# Editing a nanobody against a CRM domain-containing protein

The target is a CRM domain-containing protein from Pseudomonadota.

Target sequence: MNPIEKKKLKAQAHPLKPVVMIGQSGLTPAVLKEINVALDAHELIKVKIRAERDERTVISEQICTETQAELVQSVGQVAVIYRKNPKK

Starting nanobody, numbered sequentially along the chain: QVQLQESGGGLVQAGGSLRLSCAASGHTSSLGFMGWFRQAPGKEREFVGAINLSSGSTSYADSVKDRFTISRDNAKNTVYLEMNNLKPEDTAVYYCAAAPKLIGSLRRPESYDYWGQGTQVTVSS

The two are predicted to dock like this:
Amino acid sequence: MNPIEKKKLKAQAHPLKPVVMIGQSGLTPAVLKEINVALDAHELIKVKIRAERDERTVISEQICTETQAELVQSVGQVAVIYRKNPKK
Amino acid sequence: QVQLQESGGGLVQAGGSLRLSCAASGHTSSLGFMGWFRQAPGKEREFVGAINLSSGSTSYADSVKDRFTISRDNAKNTVYLEMNNLKPEDTAVYYCAAAPKLIGSLRRPESYDYWGQGTQVTVSS
């Protein structure tokens, strides 16, 4: 993802609300399925990760690895991720 | 199939330092995460810290934060736990754990597929 594209996605993400929440149970199979469905439907989503900063970094990296999404930005407990759906 | 072998445990005086190693063998290219847990007598196995093997990102239990450091040597398929300013409360059997990917919480033993046999760390006052 080039810097121009990333800047556009950050602007598009600004008004969005988190659609997936990750709590103390972490990145469970159910949560991962929910993220994949949301990415297919919306391509650009916010995920709230209720964990300390170091753990949030690890979780957000794993989300992107498992879903093949790209991390657009992290603001507080919110990760903004993007995955193009070529069927849209 | 992955095998994990811890080494480097022993007896150390309070305030001292110790470096544990965990060497992975077998189908190690599939591993995404490695971590350290410990178990003191009469207590449940508790999380110490973990590392994402591809990014190098780490996370630690509050009780060891700023005293313990996890690092990796990808060429040797080995992770290390550098323990500094050791306290008697750190006395435990230390276990290395590994998983292909993070499923659930990195802080829970159930999230890890492979385990070593453990190495004893004893901190004397």

All structures and binding effects described here are computed predictions, and none are measurements.

## 1. L102N and R108D

We evaluate L102N together with R108D, and this binder is predicted to bind far more weakly than the reference, the best design so far. In the reference, Leu102 of the binder's CDR3 loop rests against target Gln62, while Arg108 only grazes target Gln24 and Ser25. The variant has no reliable pose. Losing a nonpolar surface or reversing a charge could each be responsible, and this pair cannot separate them.

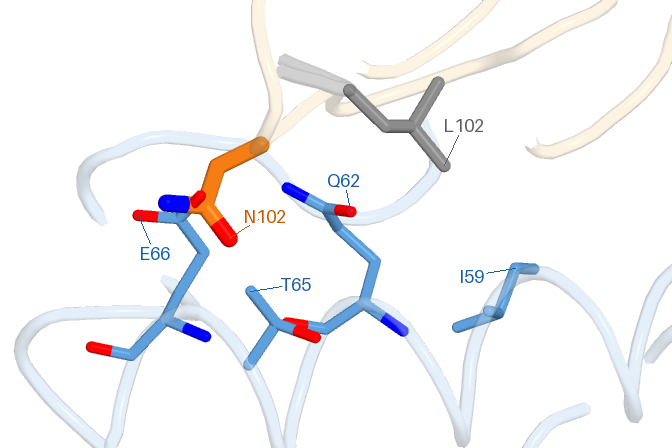
L102N laid onto the earlier pose near target Ile59, Gln62, Thr65 and Glu66, with the old side chain gray, the new one orange and target residues blue. Here and below, any dashes link polar atoms that lie close in one sampled model; the discussion ignores those that don't recur across predictions.

## 2. S59T

S59T makes predicted binding about the same. Binder Ser59, in CDR2, touches target Asp54 and hydrogen-bonds to it. Threonine keeps that bond and, with an extra methyl group, also reaches target Glu55 and Val58. Elsewhere, binder Leu102 gains a backbone hydrogen bond to target Gln62 and binder Ile103 meets target Glu66, but binder Leu106 loses touch with target Glu55. The added contacts bring no clear benefit, so the reference keeps serine.

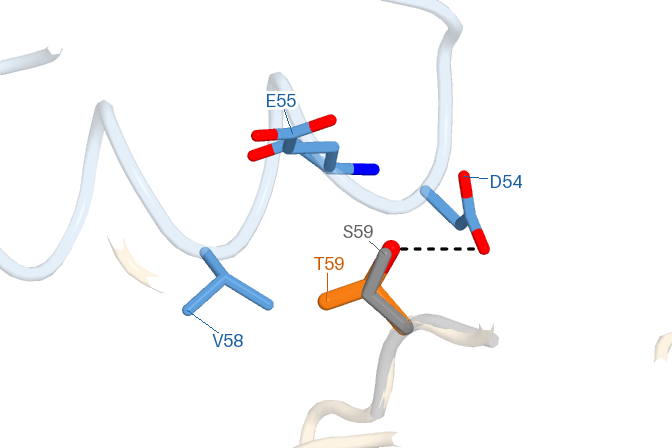
S59T with target Asp54, Glu55 and Val58.

## 3. N52D

The modelled grip of the N52D variant loosens sharply. Binder Asn52, in CDR2, hydrogen-bonds to target Glu61, and with aspartate there the complex cannot be placed with confidence. The two side chains are almost the same size, which points to chemistry as the cause. Asparagine's amide can donate a hydrogen bond to a carboxylate, whereas charged aspartate cannot and would repel it.

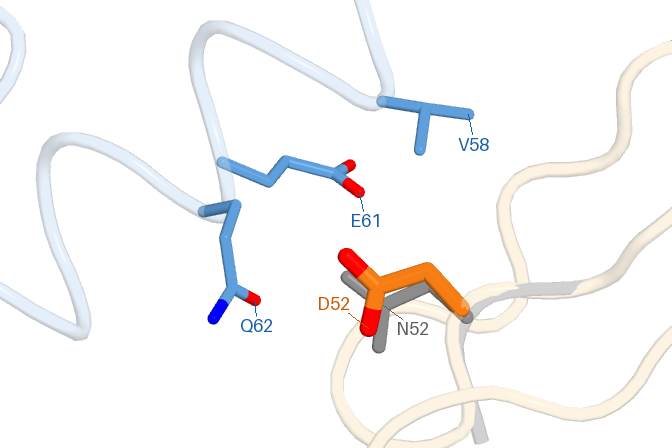
N52D laid onto the earlier pose beside target Val58, Glu61 and Gln62.

## 4. S55R and S57A

The variant carrying S55R and S57A is expected to associate with the target much less readily than the reference. Both serines lie in the binder's CDR2 and join Asn52 in hydrogen-bonding to target Glu61. No dependable pose emerges without them. Alanine has no hydroxyl, and arginine, although opposite in charge to glutamate, may be too long for the space. Either edit could account for the loss.

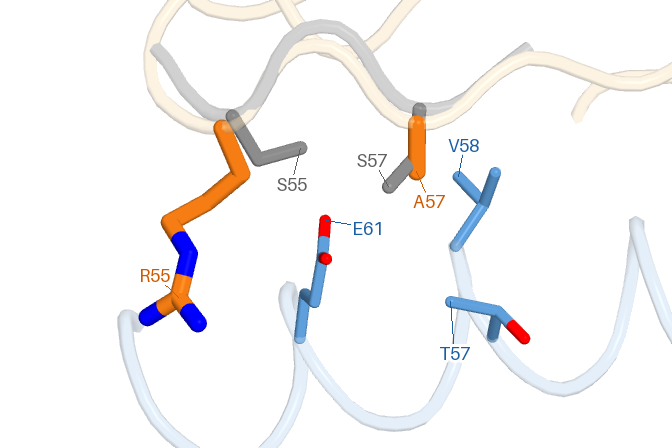
S55R and S57A near target Thr57, Val58 and Glu61.

## 5. S57K

Next we evaluate S57K alone, and the computed binding is far weaker than that of the reference. Lysine replaces the binder hydroxyl that bonds to target Glu61, and the pose becomes uncertain. A positive charge near an acid looks attractive, but lysine carries it at the end of a long, flexible chain. The site probably needs a short donor in the right place.

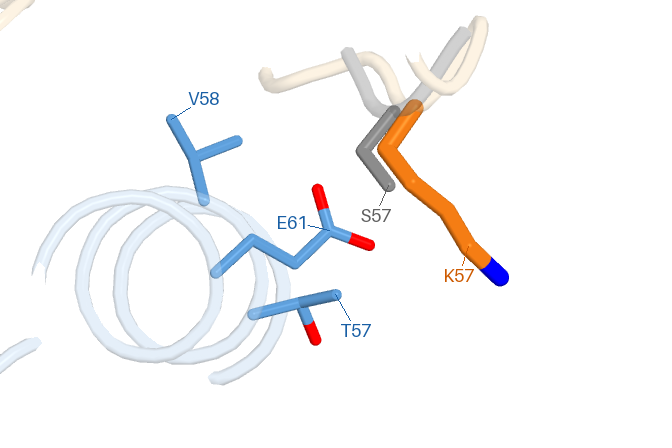
S57K near target Thr57, Val58 and Glu61.

## 6. S55T and G104L

Together, S55T and G104L make predicted binding much weaker. Binder Ser55 bonds to target Glu61, while Gly104 in CDR3 forms a backbone-to-backbone hydrogen bond with Leu27, in a target loop. The variant finds no convincing placement. Threonine keeps a hydroxyl but adds a branch, and leucine adds bulk where there was no side chain, so crowding at either site is plausible.

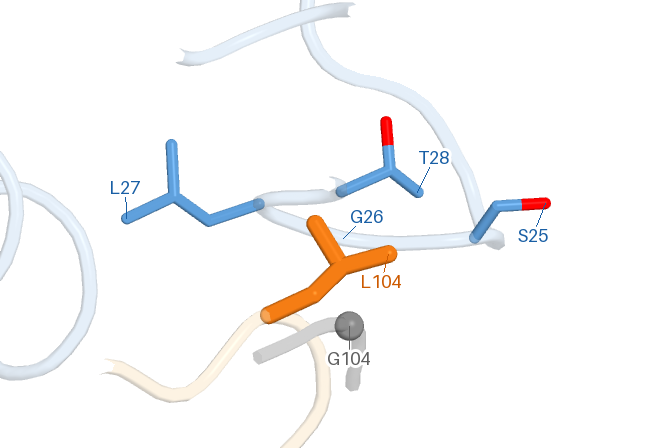
G104L laid onto the earlier pose beside target Ser25, Gly26, Leu27 and Thr28.

## 7. G104I

With G104I, the predicted grip on the target loosens greatly. The backbone bond between binder Gly104 and target Leu27 gives way to an unresolved pose. Isoleucine has the backbone groups needed for that bond, so the difficulty probably lies in its side chain. Glycine lets two chains approach closely and allows backbone angles that a branched residue adopts poorly.

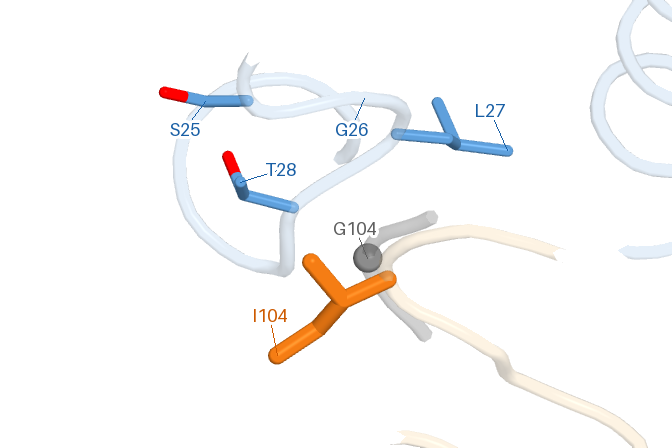
G104I with target Ser25, Gly26, Leu27 and Thr28.

## 8. L106K

The L106K variant is predicted to associate less readily than the reference. Binder Leu106, in CDR3, lies against Glu55 and Val58 on a target helix. With lysine, the binder takes a different pose, in which this residue merely brushes Lys88 at the target's C-terminus. Leucine's nonpolar contact with the valine likely helps seat the loop, and the chance of a salt bridge to target Glu55 does not hold the original pose.

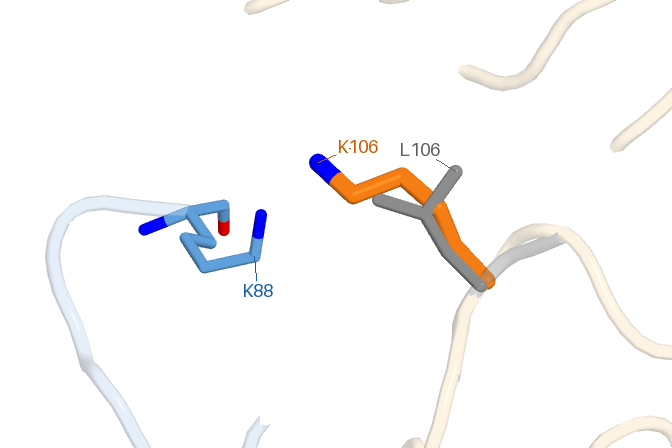
L106K and target Lys88, with the old binder laid onto the new pose.

## 9. T58V

We evaluate T58V, and this binder is expected to bind about as strongly as the reference. Binder Thr58, in CDR2, makes only glancing contact with target Asp54 and Val58, as does the similarly shaped valine. Binder Lys65 gains a salt bridge to target Asp54, while binder Ser59 loses its hydrogen bond to that residue. These changes may offset each other, and the edit is not carried forward.

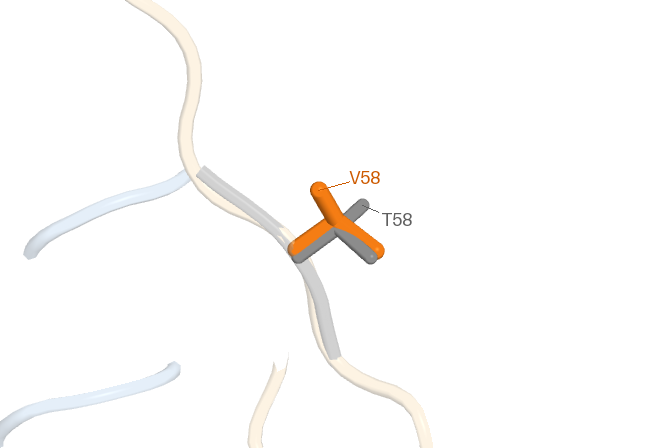
T58V, with no target residue close enough to be drawn.

## 10. S55D

S55D makes computed binding far weaker. The hydroxyl of binder Ser55 bonds to target Glu61, and the aspartate variant yields no trustworthy pose. As with N52D, a donor is replaced by a negative charge next to a glutamate. The lost bond, repulsion and added bulk could all contribute.

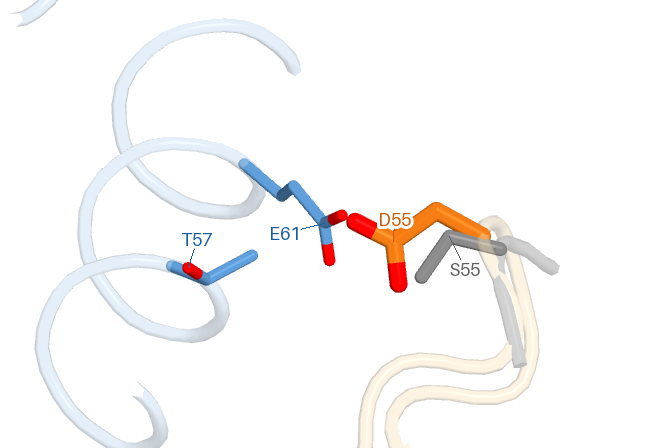
S55D laid onto the earlier pose near target Thr57 and Glu61.

## 11. G104L and R108E

When G104L is combined with R108E, the modelled grip loosens drastically. Binder Gly104 normally pairs its backbone with target Leu27, and binder Arg108 skims target Gln24 and Ser25. The variant's position on the target is uncertain. Given the G104I result, replacing glycine may be enough to explain this, so we learn little about Arg108.

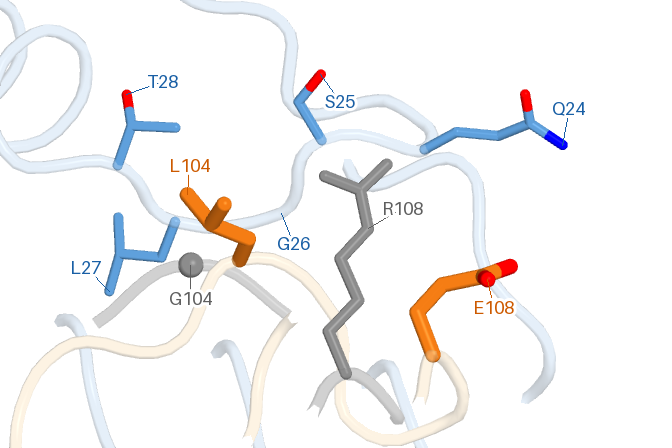
G104L and R108E with the target loop from Gln24 to Thr28.

## 12. F33Y and I103L

The variant with F33Y and I103L is predicted to associate more readily than the reference. In CDR1, binder Phe33 touches target Val58 and Gln62, whereas tyrosine keeps only the Gln62 contact. In CDR3, binder Ile103 rests on target Pro29, and leucine extends this to target Leu27 and Glu66. Binder Leu102 also gains a backbone hydrogen bond to target Gln62.

Leucine branches farther from the backbone than isoleucine, which may let it fit this partly nonpolar patch better. Neither edit is tested alone, however, so the credit belongs to the pair. Both are carried forward in the new reference.

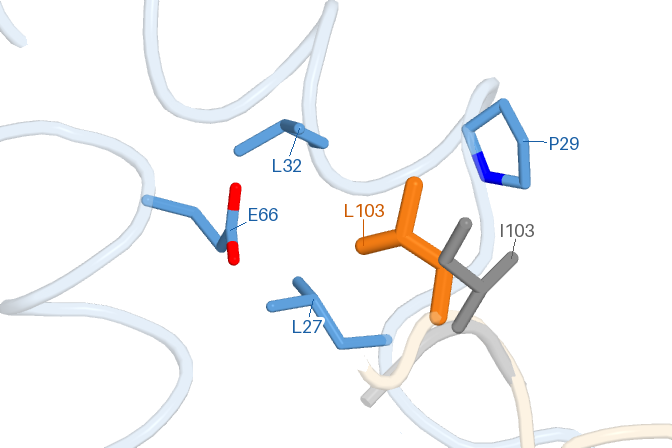
I103L with target Leu27, Pro29, Leu32 and Glu66.

## 13. S59T

We evaluate S59T again, now alongside Tyr33 and Leu103, and this binder is predicted to bind more strongly than the reference. In this background, binder Ser59 touches target Asp54 and Glu55 but lacks its hydrogen bond to Asp54. Threonine restores that bond, adds one to the backbone of target Glu55, and reaches target Val58.

In design 2, serine already made the Asp54 bond, so threonine may have had less to offer. The value of an edit can depend on the rest of the binder. Thr59 joins the reference.

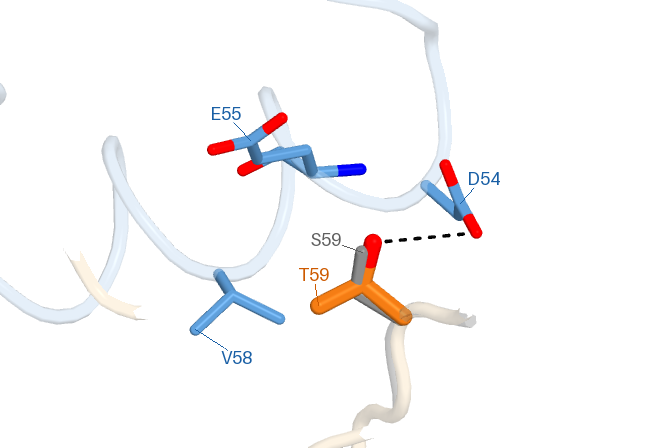
S59T with target Asp54, Glu55 and Val58.

## 14. R107N

R107N makes expected binding much weaker. Binder Arg107, in CDR3, lies along target Glu55 and forms a salt bridge with it. Asparagine is shorter and neutral, and no credible pose is found. Here a long cationic side chain seems to supply both the reach and the charge that the acidic helix calls for.

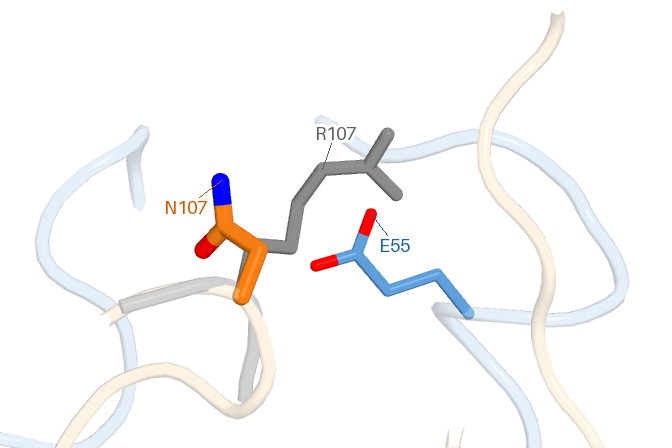
R107N laid onto the earlier pose beside target Glu55.

## 15. G104L

With G104L as the only edit, the computed grip loosens severely. Binder Gly104 still pairs with the backbone of target Leu27 in the reference, but the leucine variant cannot be positioned reliably. In designs 6 and 11 this edit had a partner. Here it is sufficient by itself, consistent with too little room for a side chain.

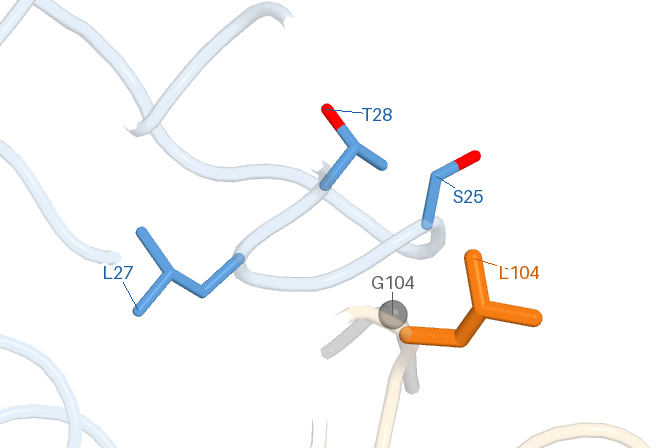
G104L laid onto the earlier pose near target Ser25, Leu27 and Thr28.

## 16. G104D

The G104D variant is predicted to associate far less readily than the reference. Aspartate is smaller than leucine and polar, yet it too leaves the pose undetermined, where binder Gly104 had bonded to target Leu27. Since polar and nonpolar replacements fare alike, space or backbone shape is the likelier constraint.

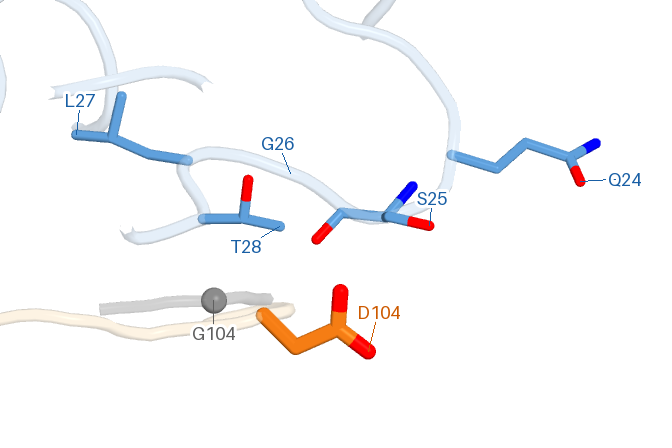
G104D with the target loop from Gln24 to Thr28.

## 17. S55N and G104R

We evaluate S55N with G104R, and the modelled binding is far weaker than that of the reference. The edits alter the binder residues that hydrogen-bond to target Glu61 and Leu27, respectively, and no well-defined complex results. Asparagine can still donate a hydrogen bond, but it is larger than serine. Arginine continues the pattern at position 104, so the effect of S55N alone remains unknown.

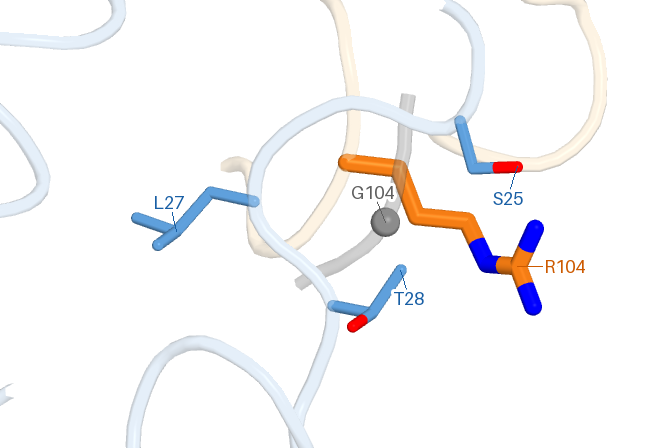
G104R near target Ser25, Leu27 and Thr28.

## The resulting design

The best overall is design 13, which carries F33Y, S59T and I103L. It is predicted to bind far better than the starting nanobody, with a confidently modelled interface.

Final sequence: QVQLQESGGGLVQAGGSLRLSCAASGHTSSLGYMGWFRQAPGKEREFVGAINLSSGSTTYADSVKDRFTISRDNAKNTVYLEMNNLKPEDTAVYYCAAAPKLLGSLRRPESYDYWGQGTQVTVSS

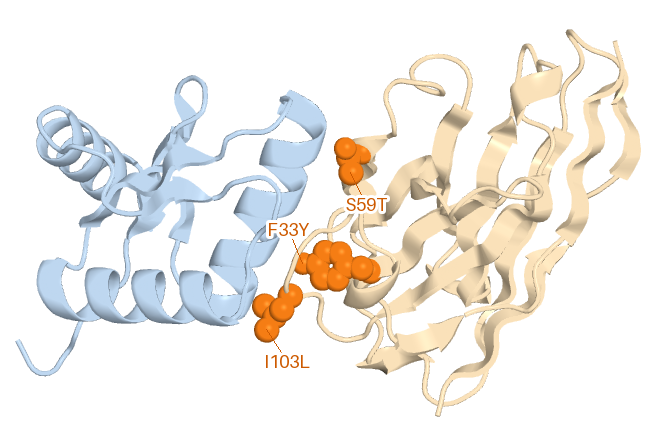
The whole final complex, with the target pale blue, the binder pale orange and side chains that differ from the start as orange spheres.

## What the target wants

Along the target's acidic helix, the predictions favor short, neutral hydrogen-bond donors in CDR2. Binder Asn52, Ser55 and Ser57 converge on target Glu61. Thr59, preferred once Tyr33 and Leu103 are present, bonds to target Asp54 and the Glu55 backbone, while the backbone of framework Tyr60 also holds Asp54. The modelled salt bridges come from CDR3, with binder Arg107 meeting target Glu55 and binder Lys101, which is never varied, meeting target Glu66.

At the target loop, the predictions favor close backbone pairing, binder Gly104 with target Leu27 and binder Ser105 with target Ser25. Nonpolar side chains flank this pairing: binder Leu103 covers target Leu27, Pro29 and Leu32, and binder Leu106 covers target Val58. Binder Tyr33 and the backbone of Leu102 engage target Gln62.

The predictions argue against acids at binder positions 52 and 55, lysine at 57 or 106, loss of the long positive side chain at 107, and every replacement tried for Gly104. They favor keeping these anchors and refining the fit around them with conservative edits.